# Reshaping a nanobody against a DUF4926 protein

Our target is a DUF4926 domain-containing protein from Acidobacteriota, possibly a single domain of it: MPDVQKPKPEPGKEVVLKKLPPGLLDGLPDEDQKAIAKIVGKSVLLLQYDDIGRAELEFTDSAGVIHFIYVEPEFIEQ

Our starting binder is this nanobody: QVQLQESGGGLVQAGGSLRLSCAASGSISSINIMGWYRQAPGKEREFVAAITRGGTAKYADSVKGRFTISRDNAKNTVYLQMNSLKPEDTAVYYCAVMSRASLRVEYWGQGTQVTVSS

Predicted structure:
């Protein structure tokens, strides 16, 4: 059974990306990889969970580029 | 690896509506963001709308309130409902599959012509 003390983070709120999921950066341009790596340990917006249960996170990097990254819920915390 | 098949273009009178469809096939588990660009004669290709797998939609200012993007994740198909069409909407509309992590386009469709007559 799931642990009752660990509710899923709520959409519409900021969450912390705890670590990079394996493979998240694979094949991305270097600038995107750097931007995403910089956000580890920082607050990002949780938009929603997609149809396969991934958390959809949104952030804008220092160059003004909007990123959408998809991580399993275990990689985020509220 | 991703093939895009567009449909729904055509000729319509100003004020009319069209619905574009684009079905993606191939490596469909990697498709997080889909959308539409357009290119009018003599102009650069421009962003129209995009929708994420989770349902977040982004629109160019020129189409907000008139166009609606939607998707069917089970069919890996994106739709563009175009209402209140104007002659300036005349363009070739391109389906696009974006990067896993941004709005950068990785795959383009071949385009479908939309012509709005006055």
């Amino acid at each position: 059974m799931p642990d009752v003390q660990k509710p899923k983070p709520e959409p519409g709120k900021e969450v912390v990306l705890k670590k990079l999921p394996p493979g998240l950066l694979d094949g991305l341009p270097d600038e995107d990889q750097k931007a995403i790596a910089k956000i580890v340990g920082k607050s990002v917006l949780l938009l929603q969970y997609d149809d396969i249960g991934r958390a959809e996170l949104e952030f804008t990097d220092s160059a003004g580029v909007i990123h959408f990254i998809y991580v399993e819920p275990e990689f985020i915390e509220q | 690896q991703v093939q895009l098949q567009e449909s729904g273009g055509g000729l319509v009178q100003a004020g009319g509506s069209l619905r574009l469809s684009c079905a993606a096939s191939g490596s469909i588990s990697s498709i997080n963001i889909m959308g539409w660009y357009r290119q009018a004669p003599g102009k650069e290709r421009e962003f129209v709308a995009a929708i994420t797998r989770g349902g977040t939609a982004k629109y160019a200012d020129s189409v907000k309130g008139r166009f609606t993007i939607s998707r069917d994740n089970a069919k890996n198909t994106v739709y563009l409902q175009m209402n209140s069409l104007k002659p300036e909407d005349t363009a070739v509309y391109y389906c696009a599959v974006m990067s896993r992590a941004s709005l950068r386009v990785e795959y383009w469709g071949q385009g479908t012509q939309v012509t709005v007559s006055s």

The site combines strands carrying the target's Glu56, Glu58, Phe68 and Tyr70 with a helix bearing Asp32 and a loop around Leu28. Numbering runs sequentially along each chain, without an antibody scheme.

Every structure and outcome you will meet comes from computer prediction, with no laboratory measurement. Each candidate is built on the best design so far, the incumbent, and compared with it. Replacements are always in the binder.

## A101F and R104A

We begin in CDR3. Ala101 rests against the target's Leu28 and pairs backbones with Phe68, while Arg104 forms a salt bridge with Asp32. As for A101F with R104A, the binder ends up with far worse predicted binding. No reliable pose emerges. Crowding at 101 or the missing charge at 104 could be responsible.

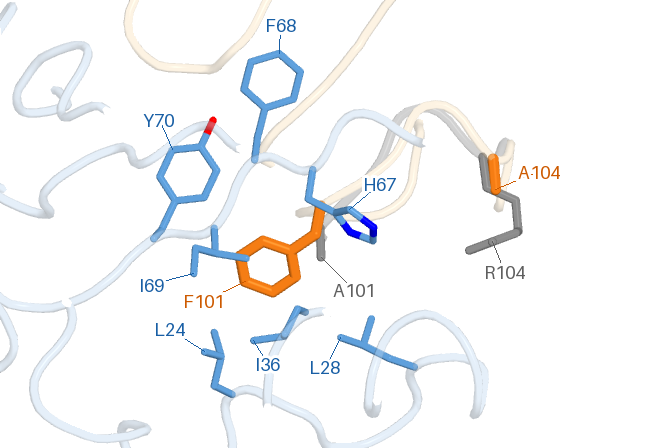
A101F and R104A near the target's Leu28 and Phe68, with old side chains gray, new ones orange and target residues blue. Only one of the repeated predictions is pictured each time, with dashes for its possible hydrogen bonds; only those that persist from model to model count as bonds in the text.

## I33L and K58T

Ile33 in CDR1 and Lys58 in CDR2 both lean on the target's Phe68, and Lys58 also pairs with Glu58. For this variant, predicted affinity declines sharply. Its placement is uncertain, though disturbed packing around Phe68 and a lost salt bridge are plausible causes.

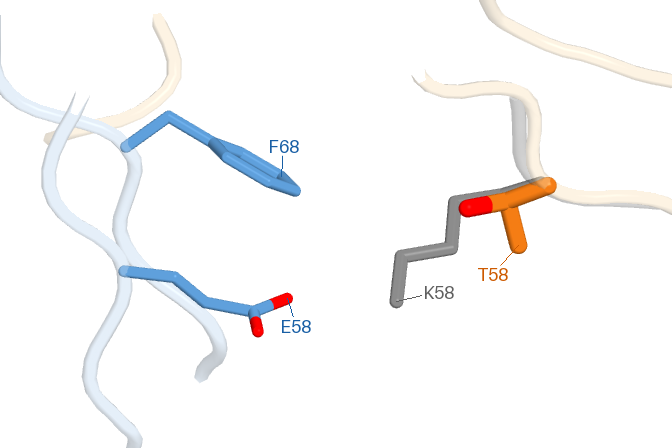
K58T beside the target's Glu58 and Phe68.

## R104G

Now Arg104, partner of the target's Asp32, changes alone. R104G leaves the nanobody a weaker binder in the prediction, with no dependable pose. Glycine offers the aspartate no opposite charge, and may also loosen the loop.

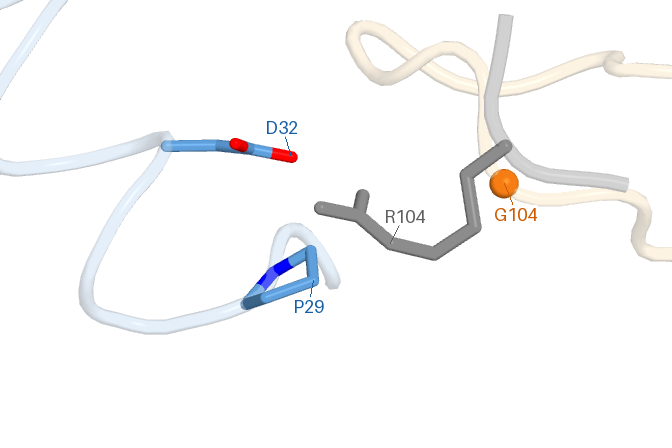
R104G with the target's Pro29 and Asp32.

## T56R and L103V

Thr56 in CDR2 touches the target's Leu47 and hydrogen-bonds to Gln48 and Glu56; Leu103 in CDR3 lies against Phe68. With both replaced, the binder is expected to bind worse. The pose is unresolved, so we can only suspect that arginine is too long or valine too short.

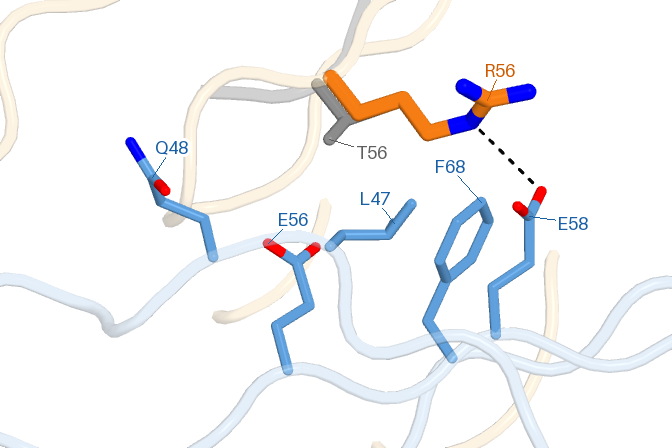
T56R near the target's Leu47, Gln48 and Glu56.

## N32F and G55Y

Asn32 in CDR1 hydrogen-bonds to the target's Arg54 and contacts Tyr70, while Gly55 in CDR2 just brushes Gln48 and Glu56. For this doubly aromatic variant, computed affinity declines. No clear arrangement appears; either ring might be hard to accommodate.

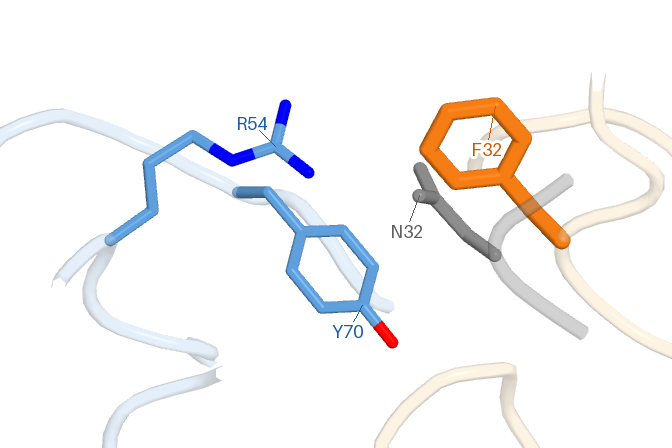
N32F beside the target's Arg54 and Tyr70.

## K58Q

We return to Lys58, which reaches the target's Glu58 and Phe68. K58Q leaves a weaker predicted binder, without a trustworthy pose. Glutamine is polar but neutral, which suggests that the positive charge matters here.

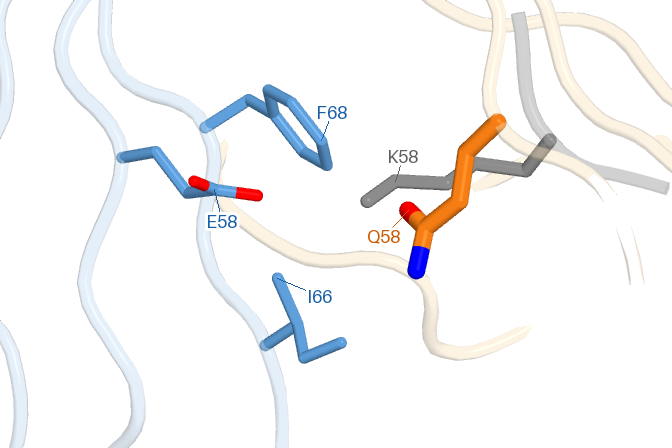
K58Q with the target's Glu58, Ile66 and Phe68.

## T56S and M98F

Thr56 meets the target's Leu47, Gln48 and Glu56, whereas Met98 in CDR3 has no lasting target contact. As for T56S with M98F, the binder ends up binding better in the model, and becomes our incumbent.

Ser56 only grazes those partners, and Phe98 makes no lasting contact either. Elsewhere, Arg104 gains packing against the target's Val65, and Thr52 loses its packing against Glu56. These contacts don't explain the gain, and neither replacement can take sole credit.

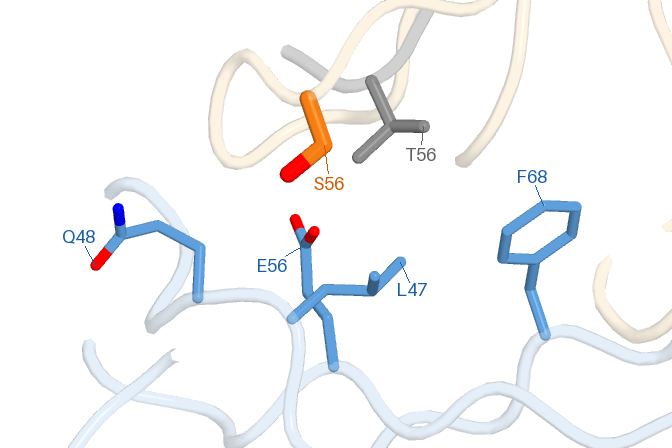
T56S near the target's Leu47, Gln48 and Glu56.

## R53Y and G54F

In CDR2, Arg53 forms a salt bridge with the target's Asp51 but sits near the similarly charged Arg54. Gly54 hydrogen-bonds to Glu56 through its backbone. For this variant, predicted affinity improves, and both replacements carry forward.

Tyr53 has no persistent partner here. Phe54 lies against the target's Asp50 and Tyr70, its backbone bonding to Gln48. The binder's Ser56 and Ser102 gain hydrogen bonds to Glu56 and Asp32 respectively, while Asn32 and framework Asn73 lose theirs. Relieved repulsion, added packing, or both may outweigh the losses.

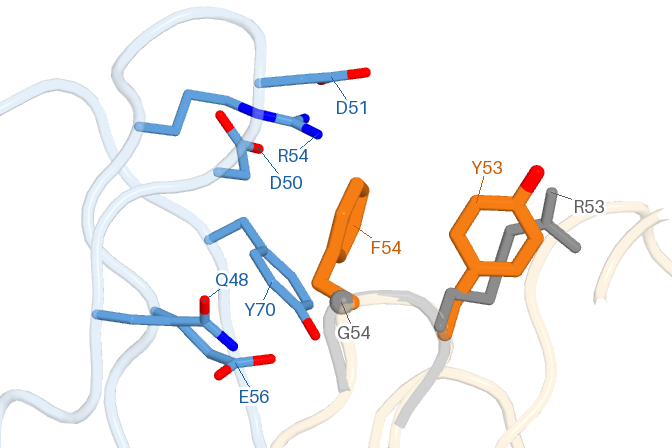
R53Y and G54F among the target's Asp50, Asp51, Arg54 and Tyr70, with the old binder laid onto the new pose.

## G55E and L103Q

Gly55 skims the target's Gln48. Leu103 now pairs backbones with Ile66 and packs against Ile66 and Phe68. Together, G55E and L103Q leave a much weaker predicted binder, with no credible pose. A polar amide probably suits that hydrophobic patch poorly, but the glutamate may share the blame.

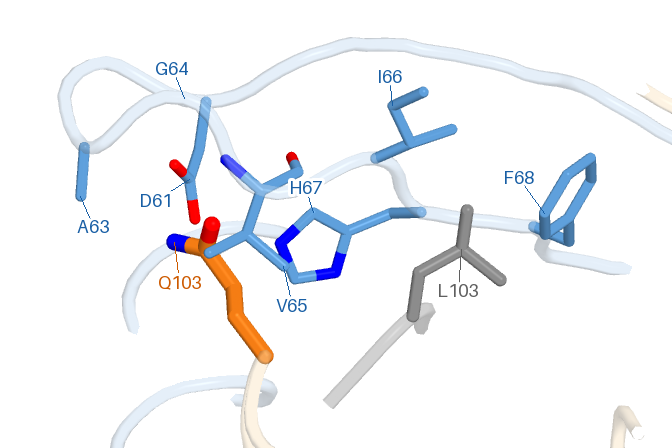
L103Q near the target's Ile66 and Phe68.

## I33T and S102R

Ile33 contacts the target's Phe68, while Ser102 in CDR3 hydrogen-bonds to Asp32 and nestles against His67. As for this pair, the binder ends up with far worse computed binding and no settled position. Threonine offers less hydrophobic surface, and arginine may be too bulky despite the nearby acid.

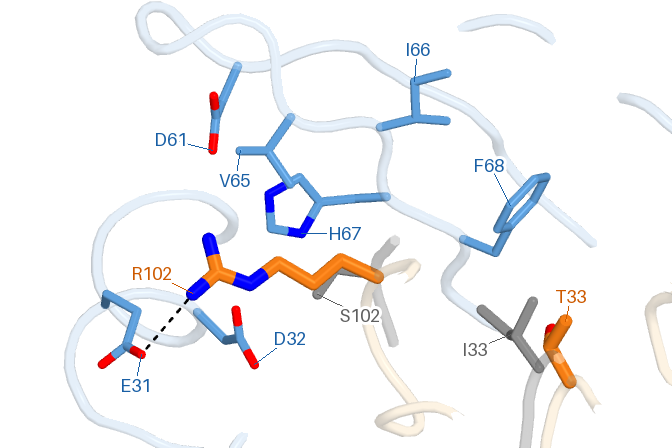
I33T and S102R with the target's Asp32, His67 and Phe68.

## F54A

Phe54 covers the target's Asp50 and Tyr70 and bonds to Gln48 through its backbone. For the F54A variant, modelled affinity improves, giving us a new incumbent.

Ala54 keeps those contacts, adds packing against Gln48, and makes a backbone hydrogen bond to Tyr70. In CDR3, Arg100 gains a bond to the target's Leu24 backbone, and Ala101 one to His67. The ring is evidently dispensable; a methyl group may let the loop sit closer.

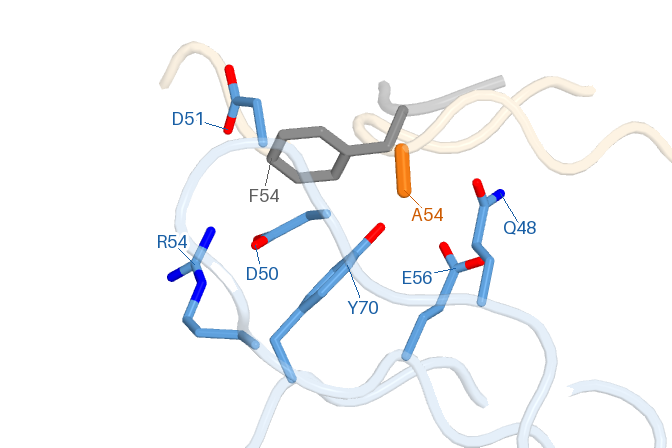
F54A among the target's Gln48, Asp50 and Tyr70.

## V105P

Val105 in CDR3 has no regular contact with the target. V105P leaves an about equally good binder, by prediction, so we keep valine. Proline makes no steady contact either, and the loop apparently tolerates its rigidity.

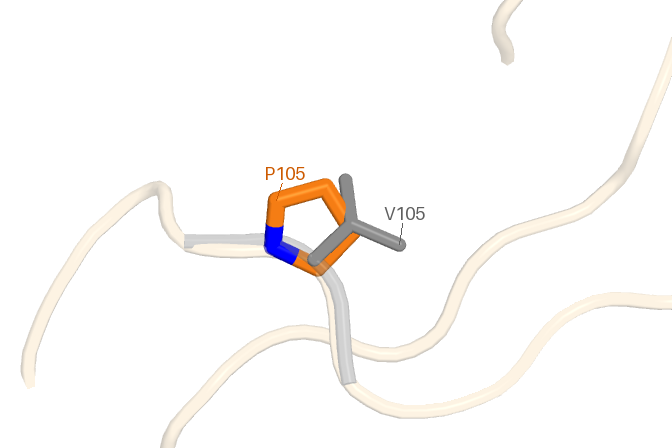
V105P, with no target residue close enough to draw.

## G55E

Here Gly55, at the fringe of the target's Gln48, changes by itself. As for G55E, the binder ends up with worse predicted binding.

Glu55 finds no stable partner, and the pose shifts. The binder's Ser30 and Asn32 gain bonds to Asp51 and Asp50 respectively, but Ile33 leaves Phe68 and Ala54 leaves Gln48. The loop may need a backbone shape that glycine adopts most easily.

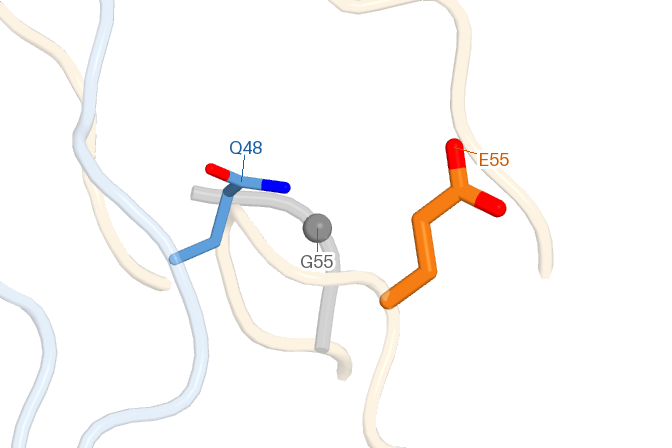
G55E beside the target's Gln48.

## S102T

Ser102 hydrogen-bonds to the target's Asp32 and touches His67. For the S102T variant, predicted affinity falls steeply.

Thr102 packs against Val65 and His67 but no longer bonds to Asp32. The binder's Ser99 also loses its bond to Asp32, and Ala101 its bond to His67. One extra methyl seems enough to disrupt a tight polar network.

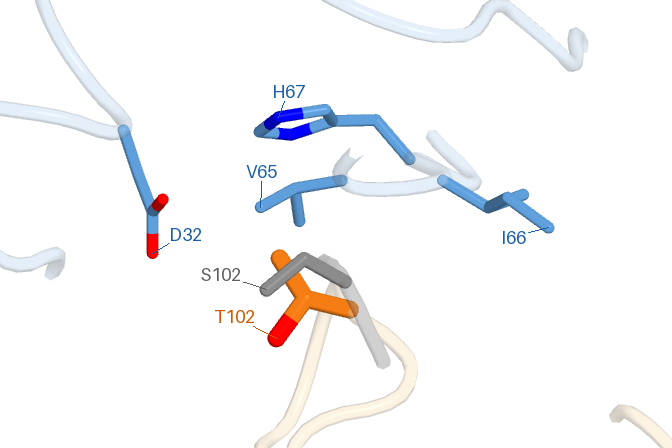
S102T with the target's Asp32, Val65 and His67.

## R100L

Arg100 in CDR3 hydrogen-bonds to the target's backbone at Leu24 and Asp26, and lies along Leu28. R100L leaves the nanobody a weaker binder in the model. Leucine retains the Leu28 contact but has no side-chain donors, so those hydrogen bonds probably matter.

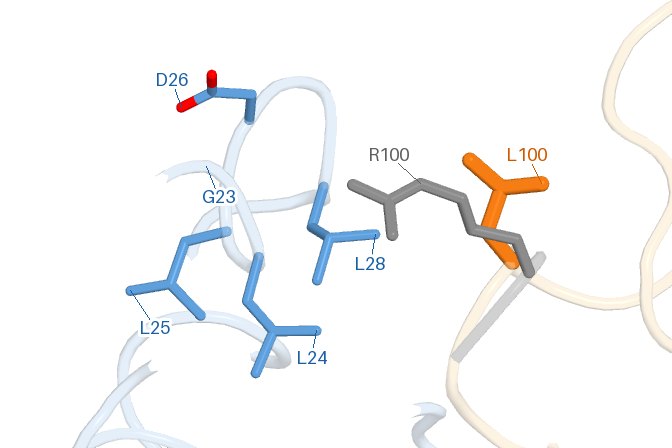
R100L near the target's Leu24, Asp26 and Leu28.

## S56N and R104Y

Ser56 hydrogen-bonds to the target's Gln48 and Glu56. Arg104 now forms salt bridges with Asp32 and Asp61 and touches Val65. As for this combination, the binder is predicted to bind far worse.

The pose shifts, placing Asn56 against Phe68 and Tyr104 against Leu28 and Pro29. Ile33 loses its hold on Phe68, and Ala54 its bonds to Gln48 and Tyr70. The new contacts apparently cannot make up for the lost anchors, though we cannot separate the two replacements.

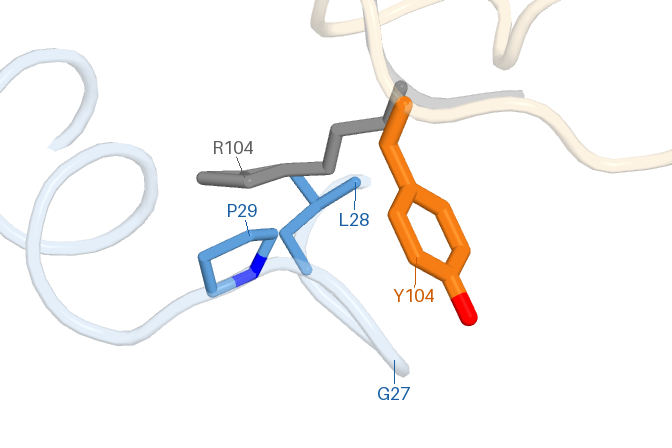
R104Y near the target's Leu28 and Pro29, with the old binder laid onto the new pose.

## G55S

Gly55, still only lightly touching the target's Gln48, becomes serine. For the G55S variant, computed affinity drops sharply. Ser55 has no steady target contact, and contacts don't explain so large a loss. Since even a small, neutral side chain fares badly, backbone geometry is a likelier cause than charge.

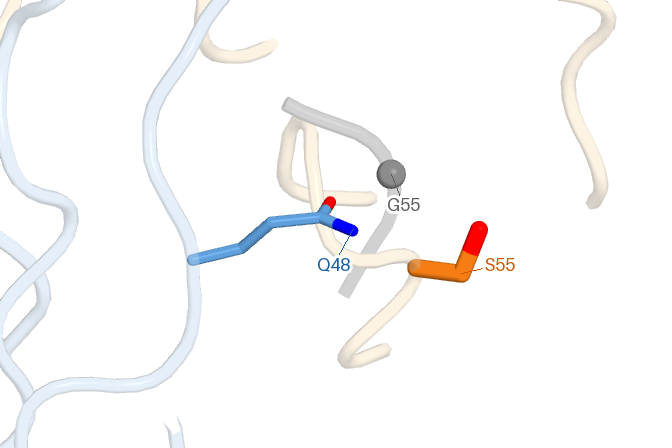
G55S beside the target's Gln48.

## What this target wants

Our best design carries R53Y, G54A, T56S and M98F, and is predicted to bind far better than the start, with a confidently modelled interface: QVQLQESGGGLVQAGGSLRLSCAASGSISSINIMGWYRQAPGKEREFVAAITYAGSAKYADSVKGRFTISRDNAKNTVYLQMNSLKPEDTAVYYCAVFSRASLRVEYWGQGTQVTVSS

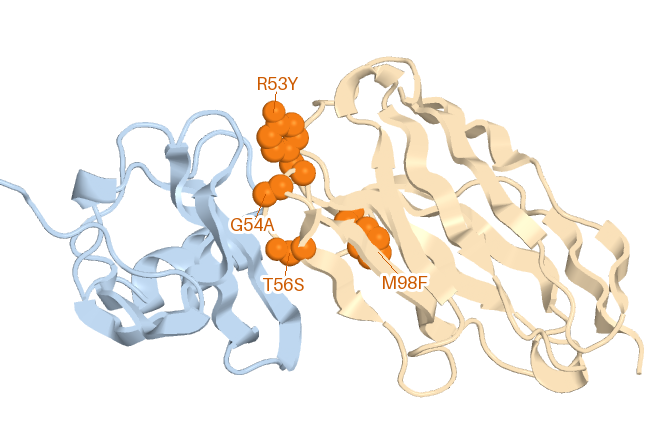
The final complex, with the target pale blue, the binder pale orange and side chains that differ from the start as orange spheres.

The predictions favor hydrophobic cover for the target's Phe68 from the binder's Ile33 and Leu103, although neither changes alone in any candidate. The backbones of Ala101 and Leu103 pair with that same target strand.

Around this center, they favor long, positive side chains: Lys58 for the target's Glu58, Arg104 for Asp32 and Asp61, and Arg100 for the backbone at Leu24 and Asp26. Positive charge is not needed everywhere, since Tyr53 hydrogen-bonds to Asp51 in the final model.

In close quarters, they favor small residues: alanine at 54 against the target's Gln48, Asp50 and Tyr70, glycine at 55, serine at 56 for Gln48 and Glu56, and serine at 102 for Asp32, which Ser99 also reaches. Ser56 arrives together with Phe98, so their separate value is unknown.

The predictions argue against removing the charges at 58, 100 or 104, adding a side chain at 55, or enlarging 102 by even a methyl group.